Designing an antibody against bacterial thioredoxin

The starting design is an antibody Fv, a paired heavy and light variable domain, modelled against one face of a bacterial thioredoxin. All structures here are computed, and every gain or loss in binding is a prediction rather than a measurement.

Target sequence: MSKSVMFFKSKSCPNCKQVEPVFNETIKHYKDNISATTVDITEDVQKAIDNGVMSVPTLIFFKDDIEVKRLTGVVPKDKIIQVIEGL

Starting design: VH: QVQLVESGPEMRKPGESLKISCKTSGYTFTNYAIAWVRQLPGKGLQWMGIIDPDDGETRYHPSVQGHVTMSTDSSLTTAYLQWSSLKASDTGIYYCARALSPYSTFPKAGSWGQGTLVTVSS VL: DIQLTQSPDSLAVSLGERATINCKSSQSLFDEILGVHQLAWYQHKSGQPPKLLFFWAKYRKSGVSDRFSGSGSGTDFTLTIDNLQAEDVALYYCQHVDTDNSNFGQGTKLEIK

Here is the predicted structure of the unmutated complex.
């Protein structure tokens, strides 16, 4: 059973600057249980396209490589934890 | 396979009401916004607005604000476009379209219904 | 409100040749947050719903032929169709997209010469 999350951001994204530290801190508590990938869409537009990401920030959560949840915009820490714990 | 199936052609007189439907299947209805796009006679495509089925939030193009109402029924996976009082200038083809990506509020359309012909004449 | 003007309104091109359709916007379509241009291209054939060809100006939707290409930046955008085929006869529209609103260009009718 694999669990992963992708965090999509861009360099000029104010909401991403709010969410990224919260996301990174949260993921540290789960690093043995969930793998995390950060994608800067200004550097890798194709990854955004392949995952249907049309806005940032976006968090996509996977279980066994199947997307189970997606969160967009300014996302509070409690919501990120809730999704991780439900994986 | 994603499908959007619109209700059949409608014939009305000015001042009458009308509600047309867009039945969806093959995806999770509440995850994708629905846009409405029309083509009036002799004109090109016109974006009318978009509705988020999760919370009912809508955005209308200024040219139709106050003239049409968009709604959804999640239990029927159906979007609606309605007029309380049709004008002859409403004659045209009306398309529903699903947003290109999930949870996106951007009005790009990736999957389309077949169109509903609405004819309004005396 | 952003207005889009396409040129030409119609064109006729011989089979196997190149068709070029231009779209100009009244304001820059560059999205500074995403780093892309918020412009889409659609093909609308008679009797069918519109079909998305390109989004973010130059990114082809899956299933769209590589004979089609999208280009441009700022306010000036181009749809190019190489090796024109009979099946490409259609109306073509550009569309600007923002968070609150959208407009289409007036359309360009493409015919076989």
């Amino acid at each position: 059973m694999s669990k992963s999350v992708m965090f999509f951001k861009s360099k000029s994204c104010p909401n991403c600057k709010q969410v990224e530290p919260v996301f990174n801190e949260t993921i540290k508590h789960y690093k043995d249980n969930i793998s995390a990938t950060t994608v800067d869409i200004t550097e890798d537009v194709q990854k955004a396209i392949d995952n249907g990401v049309m806005s940032v920030p976006t968090l996509i959560f996977f279980k066994d490589d199947i997307e189970v949840k997606r969160l967009t915009g300014v996302v509070p820490k409690d919501k990120i934890i809730q999704v991780i714990e439900g994986l | 396979q994603v499908q959007l199936v619109e209700s059949g052609p409608e014939m009305r007189k000015p001042g009458e009401s009308l509600k047309i439907s867009c039945k969806t299947s093959g995806y999770t209805f509440t995850n994708y916004a629905i846009a409405w796009v029309r083509q009036l006679p002799g004109k090109g495509l016109q974006w009318m607005g978009i509705i988020d089925p999760d919370d009912g939030e809508t955005r209308y193009h200024p040219s139709v604000q106050g003239h049409v109402t968009m709604s959804t029924d999640s239990s029927l996976t159906t979007a609606y476009l309605q007029w309380s009082s049709l004008k002859a200038s409403d004659t045209g083809i009306y398309y529903c379209a699903r947003a290109l990506s999930p949870y996106s509020t951007f009005p790009k359309a990736g999957s389309w219904g077949q169109g509903t012909l609405v004819t309004v004449s005396s | 409100d952003i207005q889009l003007t396409q040129s030409p309104d119609s064109l006729a091109v011989s089979l196997g040749e190149r068709a070029t359709i231009n779209c100009k916007s009244s304001q820059s379509l560059f999205d500074e947050i995403l780093g892309v241009h918020q412009l889409a291209w659609y093909q609308h054939k008679s009797g069918q719903p519109p079909k998305l060809l390109f989004f973010w100006a130059k990114y082809r939707k899956s299933g769209v032929s590589d004979r089609f290409s999208g280009s441009g930046s700022g306010t000036d955008f181009t749809l190019t169709i190489d090796n024109l085929q009979a099946e490409d006869v259609a109306l073509y529209y550009c569309q600007h997209v923002d968070t609150d609103n959208s407009n289409f260009g007036q359309g360009t009718k493409l015919e076989i010469k």

Binder residues carry H: for the heavy chain or L: for the light chain, and target residues have no prefix. Numbering runs sequentially along each chain instead of following an antibody scheme.

The design sits around M54, in a target loop. From CDR-H3, H:L100 and H:S101 rest against this methionine, and H:S101 also hydrogen bonds to the backbone of G52. H:P102 lies on R70, and H:Y103 covers R70 and T72, both in a strand. From CDR-L1, L:I33 touches C13 and makes a backbone hydrogen bond to S10, while L:L34 meets I41, S55 and V56. The framework residue L:F55 and the CDR-L2 residues L:W56 and L:Y59 together cover M54 and the helical residues V45 and I49.

What does L:Q38L, in CDR-L1, do to this design? It is predicted to impair binding. Neither glutamine nor leucine keeps steady contact with the target, so the contacts offer no explanation. The polar amide may help support the antibody's own loops. The starting design remains the best design so far.

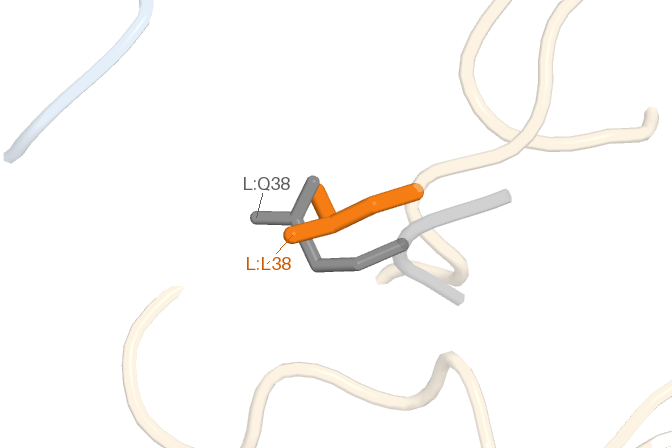
L:Q38L has no target residue near enough to draw; in the close-ups, old side chains are gray, new ones orange and target residues blue. Throughout, dashed lines are the polar contacts of just the one model drawn; only those that persist from model to model count as bonds in the text.

How does a mutant with H:S101T and L:F55Q fare? The pair is predicted to impair binding and is dropped. The threonine lies against R70, without the serine's hydrogen bond to G52 or its contact with M54. The glutamine only grazes I49 and V53, where phenylalanine rested on I49 and M54. L:W56 picks up A48 and V53, while L:L34 loses I41. Weaker coverage of M54 is a plausible cause, though either substitution could be responsible.

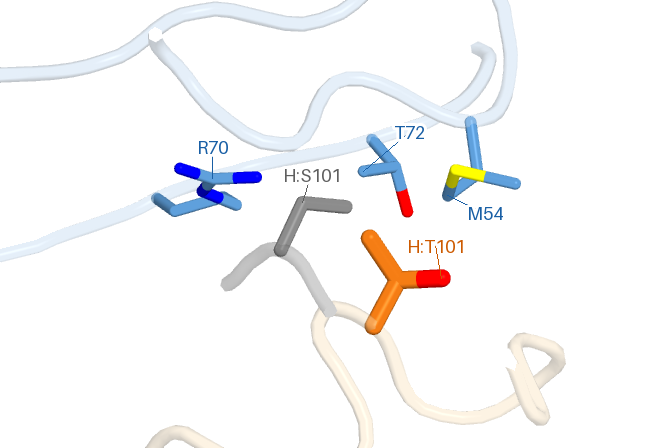
H:S101T is shown with M54, R70 and T72, the old binder laid onto the new pose.

What if the same positions take H:S101I and L:F55H? Predicted binding is greatly impaired, and the mutant is discarded. It has no reliable pose from which to read new contacts. Isoleucine lacks the hydroxyl that serine offers G52, and histidine is a smaller, more polar partner for I49 and M54 than phenylalanine. Either change might unsettle the interface.

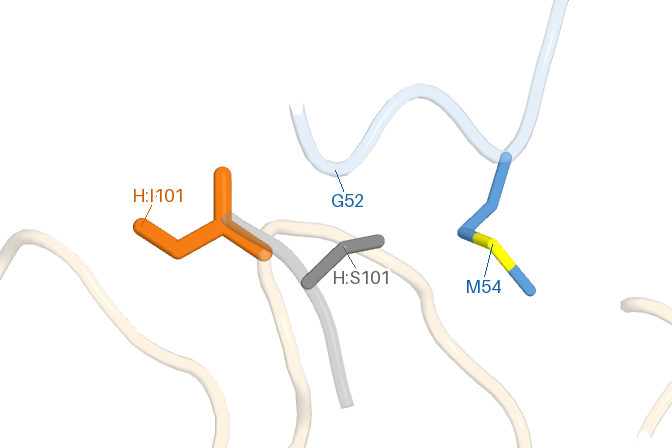
H:S101I appears with G52 and M54, the mutant laid onto the earlier design's pose.

What follows from L:Y59L alone? This substitution is predicted to impair binding severely, leaving the binder's placement uncertain. Tyrosine lay across V45 and I49. Leucine is hydrophobic too, so the result suggests that this helix surface calls for something more, perhaps the reach and flat face of an aromatic ring. The tyrosine stays.

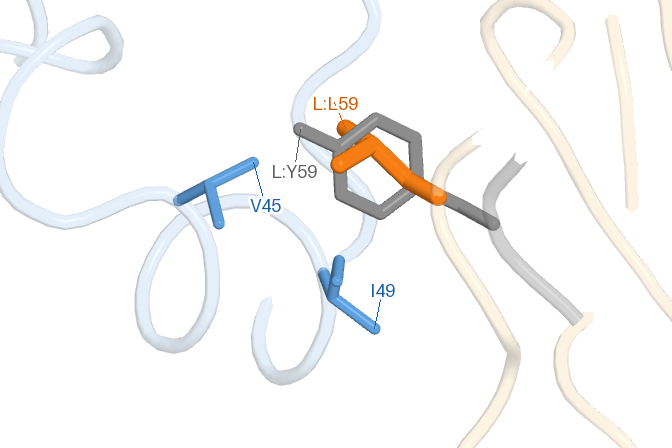
L:Y59L is shown beside V45 and I49.

How do L:I33L and L:F55H behave together? They are predicted to impair binding sharply and are not kept. No dependable pose emerges. Leucine could in principle retain the backbone hydrogen bond to S10, but its different branching may fit less well against C13. Histidine again replaces the nonpolar ring on I49 and M54. Both mutants containing L:F55H fare badly, which casts suspicion on it without isolating its effect.

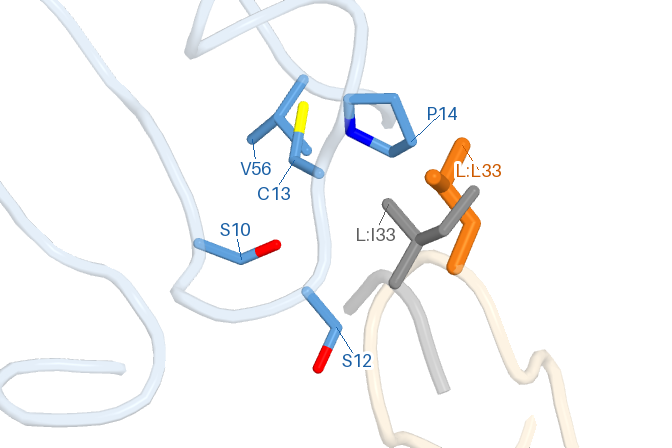
L:I33L is shown with S10, S12, C13, P14 and V56.

What about L:D98E with L:T99E, in CDR-L3? Binding is predicted to stay about the same. Neither position has a steady partner on the target before or after, which may be why a longer acid and an added negative charge matter so little. The starting design is still the best design so far.

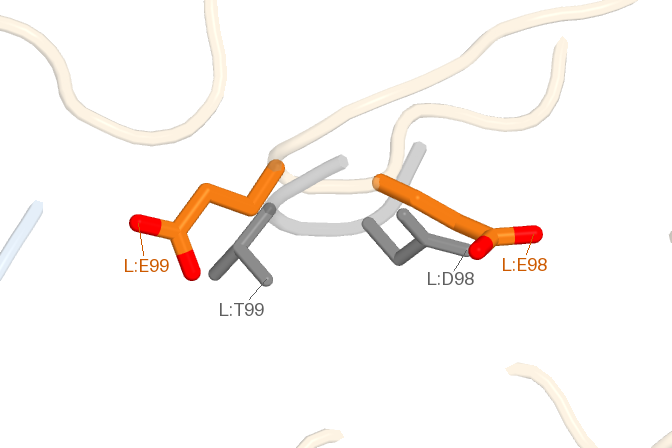
L:D98E and L:T99E are shown, with no target residue close enough to include.

What happens with H:Y103E and L:L34W? The prediction is a large impairment of binding, with no trustworthy pose, and both are set aside. Glutamate might seem a natural partner for R70, but it removes the ring that covered R70 and T72. Tryptophan is much bulkier than the leucine that sat among I41, S55 and V56, and may crowd that site. The two effects cannot be separated.

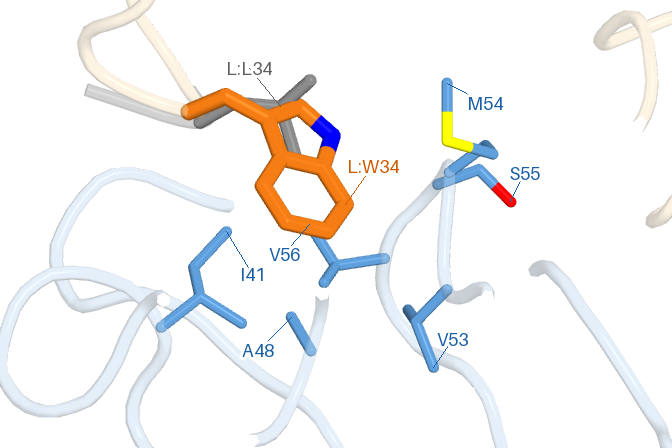
L:L34W is shown among I41, A48, V53, M54, S55 and V56.

What is the effect of L:F55A with L:Y59P? Together they are predicted to impair binding heavily, so neither is retained. The complex cannot be modelled with confidence. Both rings that rested on I49 are gone, one of which also met M54 and the other V45. Alanine and proline offer far less surface to this hydrophobic patch, and proline may also distort CDR-L2.

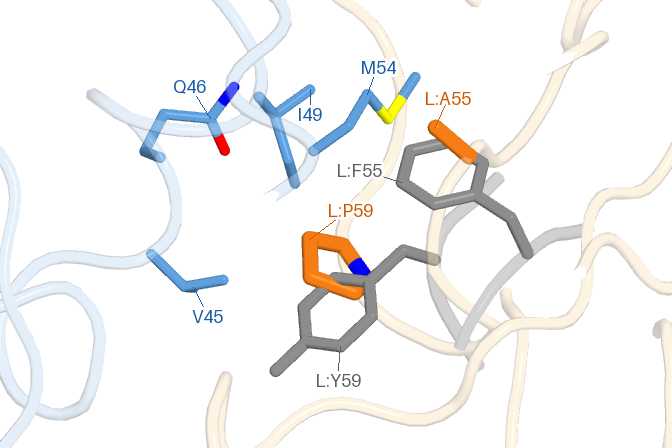
L:Y59P and L:F55A are shown with V45, Q46, I49 and M54.

Where do L:W56M and L:Y59V lead? This mutant is predicted to impair binding greatly and is also left behind. Its pose is unresolved. Tryptophan spanned V45 and M54, and tyrosine spanned V45 and I49. Flexible methionine and short valine keep the nonpolar character but give up the broad, rigid faces. As with L:Y59L, shape and size appear to matter here.

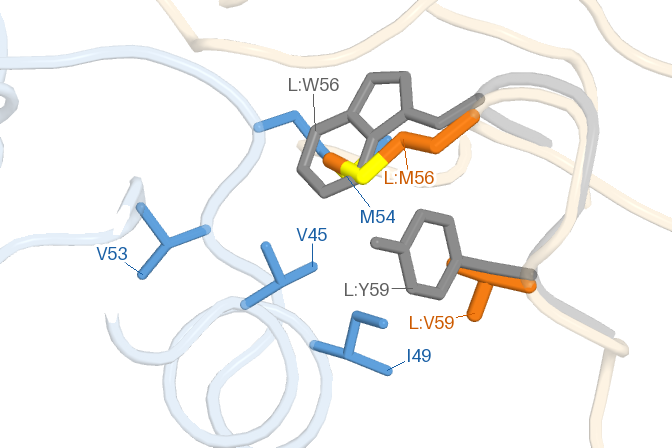
L:W56M and L:Y59V appear with V45, I49, V53 and M54, the mutant laid onto the earlier design's pose.

What comes of pairing H:Y103K with L:D98E? The pair is predicted to improve binding, and this mutant becomes the best design so far. Lysine touches T72, where tyrosine touched both R70 and T72, and the light-chain glutamate has no steady target contact, like the aspartate before it. These contacts do not explain the gain. L:D98E appeared earlier in a neutral mutant, which hints at the lysine, but neither substitution is tested alone. Both are carried forward.

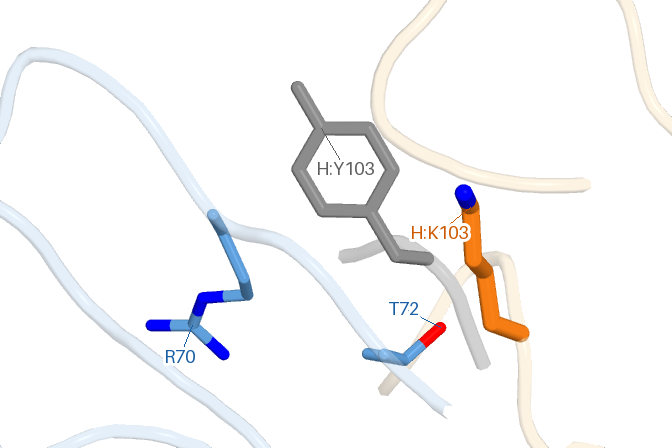
H:Y103K is shown next to R70 and T72.

On this new background, what do H:F106H in CDR-H3 and L:V97T in CDR-L3 do? They are predicted to improve binding further, and both join the best design so far. Neither position holds a steady target contact in the old or new model. Elsewhere, however, H:K103 gains a backbone hydrogen bond to S55, and L:W56 gains contact with I49. The more polar side chains may let the loops settle differently, although the credit cannot be assigned to either one.

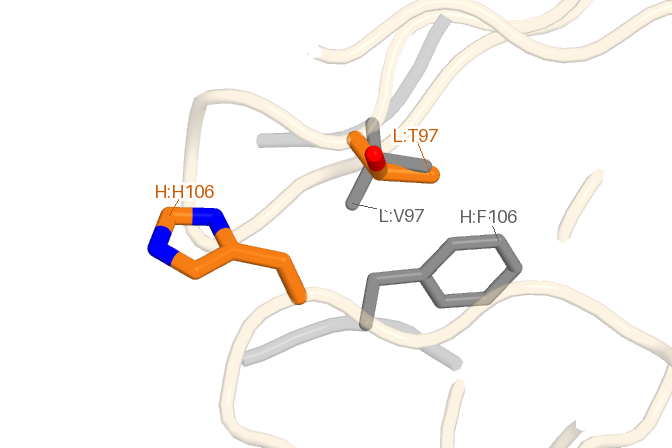
H:F106H and L:V97T are shown, with no target residue within drawing range.

How does the design respond to H:S101N and L:Y59V? A steep impairment of binding is predicted, and the pair is rejected. The serine by now only rests on M54, while asparagine keeps that contact and also touches G52 and hydrogen bonds to its backbone. But valine retains only I49 of the tyrosine's partners, losing V45, and H:K103 loses its bond to S55. The new hydrogen bond seems not to offset these losses. The outcome fits the other replacements of L:Y59, though the asparagine may contribute.

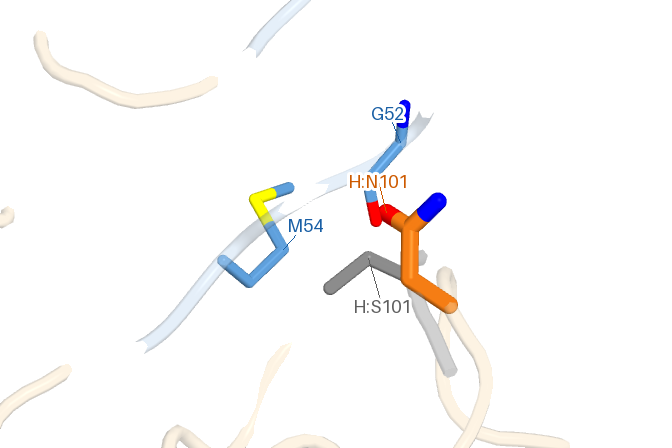
H:S101N is shown with G52 and M54.

What does L:Q38L do in the present design? It is predicted to impair binding, this time by a large margin. The position still has no steady contact with the target, but L:W56 loses I49. With the same substitution unfavorable on two backgrounds, an indirect role for the glutamine in positioning its neighbors looks plausible. It is kept.

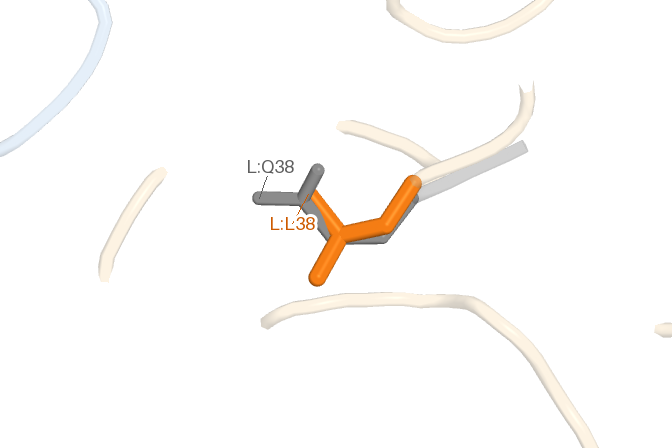
L:Q38L is shown in the updated design, with no target residue near enough to draw.

What results from H:S101Y and H:P102Y? These substitutions are predicted to impair binding and are not adopted. H:Y101 adds G52 to the serine's contact with M54, and H:Y102 adds T72 to the proline's contact with R70. Meanwhile, H:L100 comes away from M54 and H:K103 loses its hydrogen bond to S55. Two bulky rings, along with the loss of proline's rigidity, may reshape CDR-H3 at the expense of existing contacts.

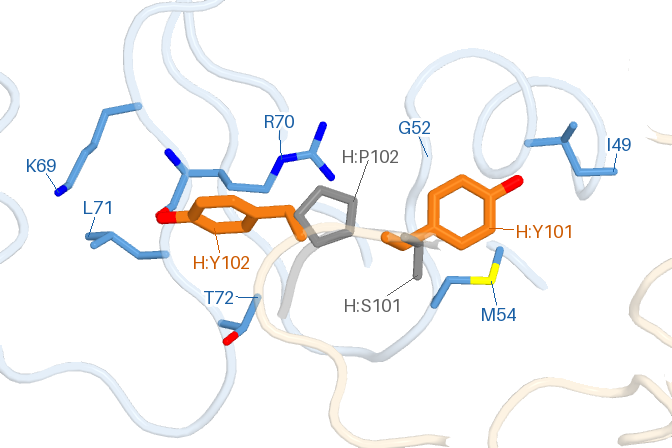
H:S101Y and H:P102Y are shown with nearby target residues, including G52, M54, R70 and T72.

And what of L:L34F with L:G35Y, in CDR-L1? The mutant is predicted to impair binding severely and goes no further. Phenylalanine keeps I41, S55 and V56 and adds V53 and M54. Where glycine only brushed T42, tyrosine rests on T42 and S12 and hydrogen bonds to S12. H:S101 also gains G52, and H:K103 gains R70. The richer contacts do not account for the outcome. Crowding or loss of glycine's backbone freedom could strain the loop, a cost that a tally of neighbors would miss.

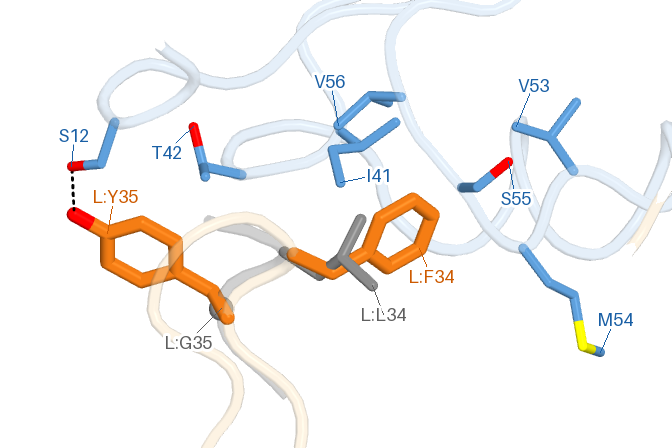
L:L34F and L:G35Y are shown with S12, I41, T42, V53, M54, S55 and V56.

What does H:K108V, in CDR-H3, bring? It is predicted to improve binding and is carried forward. Lysine in the preceding best design touches M54, as does valine, and L:L34 now reaches M54 as well. A compact, uncharged side chain probably suits the methionine better than a long, charged one. Because this substitution is made alone, the gain can be attributed to it.

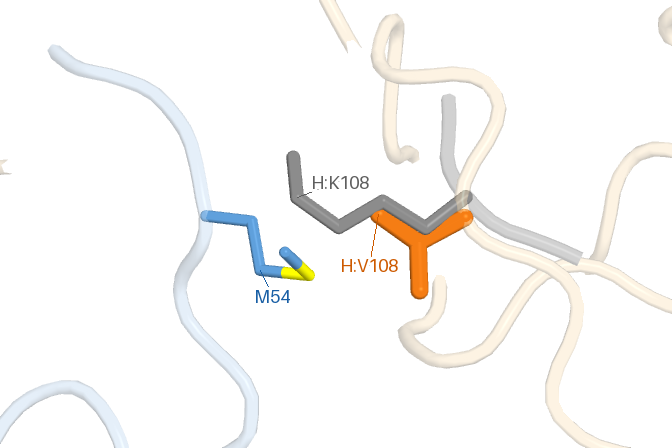
H:K108V is shown against M54.

This last mutant is the best design overall, combining H:Y103K, H:F106H, H:K108V, L:V97T and L:D98E. It is predicted to improve binding greatly over the start, and its interface is modelled with confidence.

Final design: VH: QVQLVESGPEMRKPGESLKISCKTSGYTFTNYAIAWVRQLPGKGLQWMGIIDPDDGETRYHPSVQGHVTMSTDSSLTTAYLQWSSLKASDTGIYYCARALSPKSTHPVAGSWGQGTLVTVSS VL: DIQLTQSPDSLAVSLGERATINCKSSQSLFDEILGVHQLAWYQHKSGQPPKLLFFWAKYRKSGVSDRFSGSGSGTDFTLTIDNLQAEDVALYYCQHTETDNSNFGQGTKLEIK

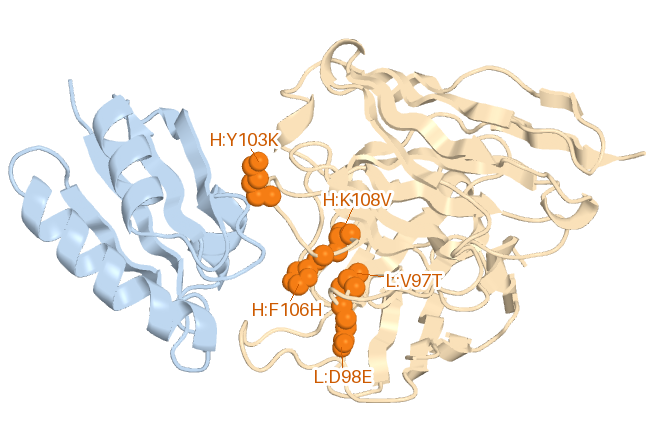
The whole final complex is shown with the target pale blue, the binder pale orange and the side chains that differ from the start as orange spheres.

What, then, does this target want from a binder? The predictions favor a largely nonpolar enclosure of M54, supplied in the final model by H:L100, H:S101, H:V108, L:L34 and L:W56, with H:H106 now hydrogen bonding to the methionine's backbone. They also favor broad aromatic side chains on the neighboring helix, where L:W56 and L:Y59 cover V45 and I49 and L:F55 rests on I49. The case is clearest for L:Y59, the one ring whose replacement is tested alone.

Around this core, the favored design keeps a small serine at H:S101 beside G52, and H:P102 and H:K103 against R70. Medium-sized aliphatic residues, L:I33 and L:L34, meet C13 and the site formed by I41, S55 and V56, while the backbones of L:E32 and L:I33 bond to S12 and S10. The predictions argue against shrinking the light-chain aromatics or making them polar, replacing L:Q38 with leucine, and loading H:S101 and H:P102 or L:L34 and L:G35 with bulky rings, even when those rings touch more of the target.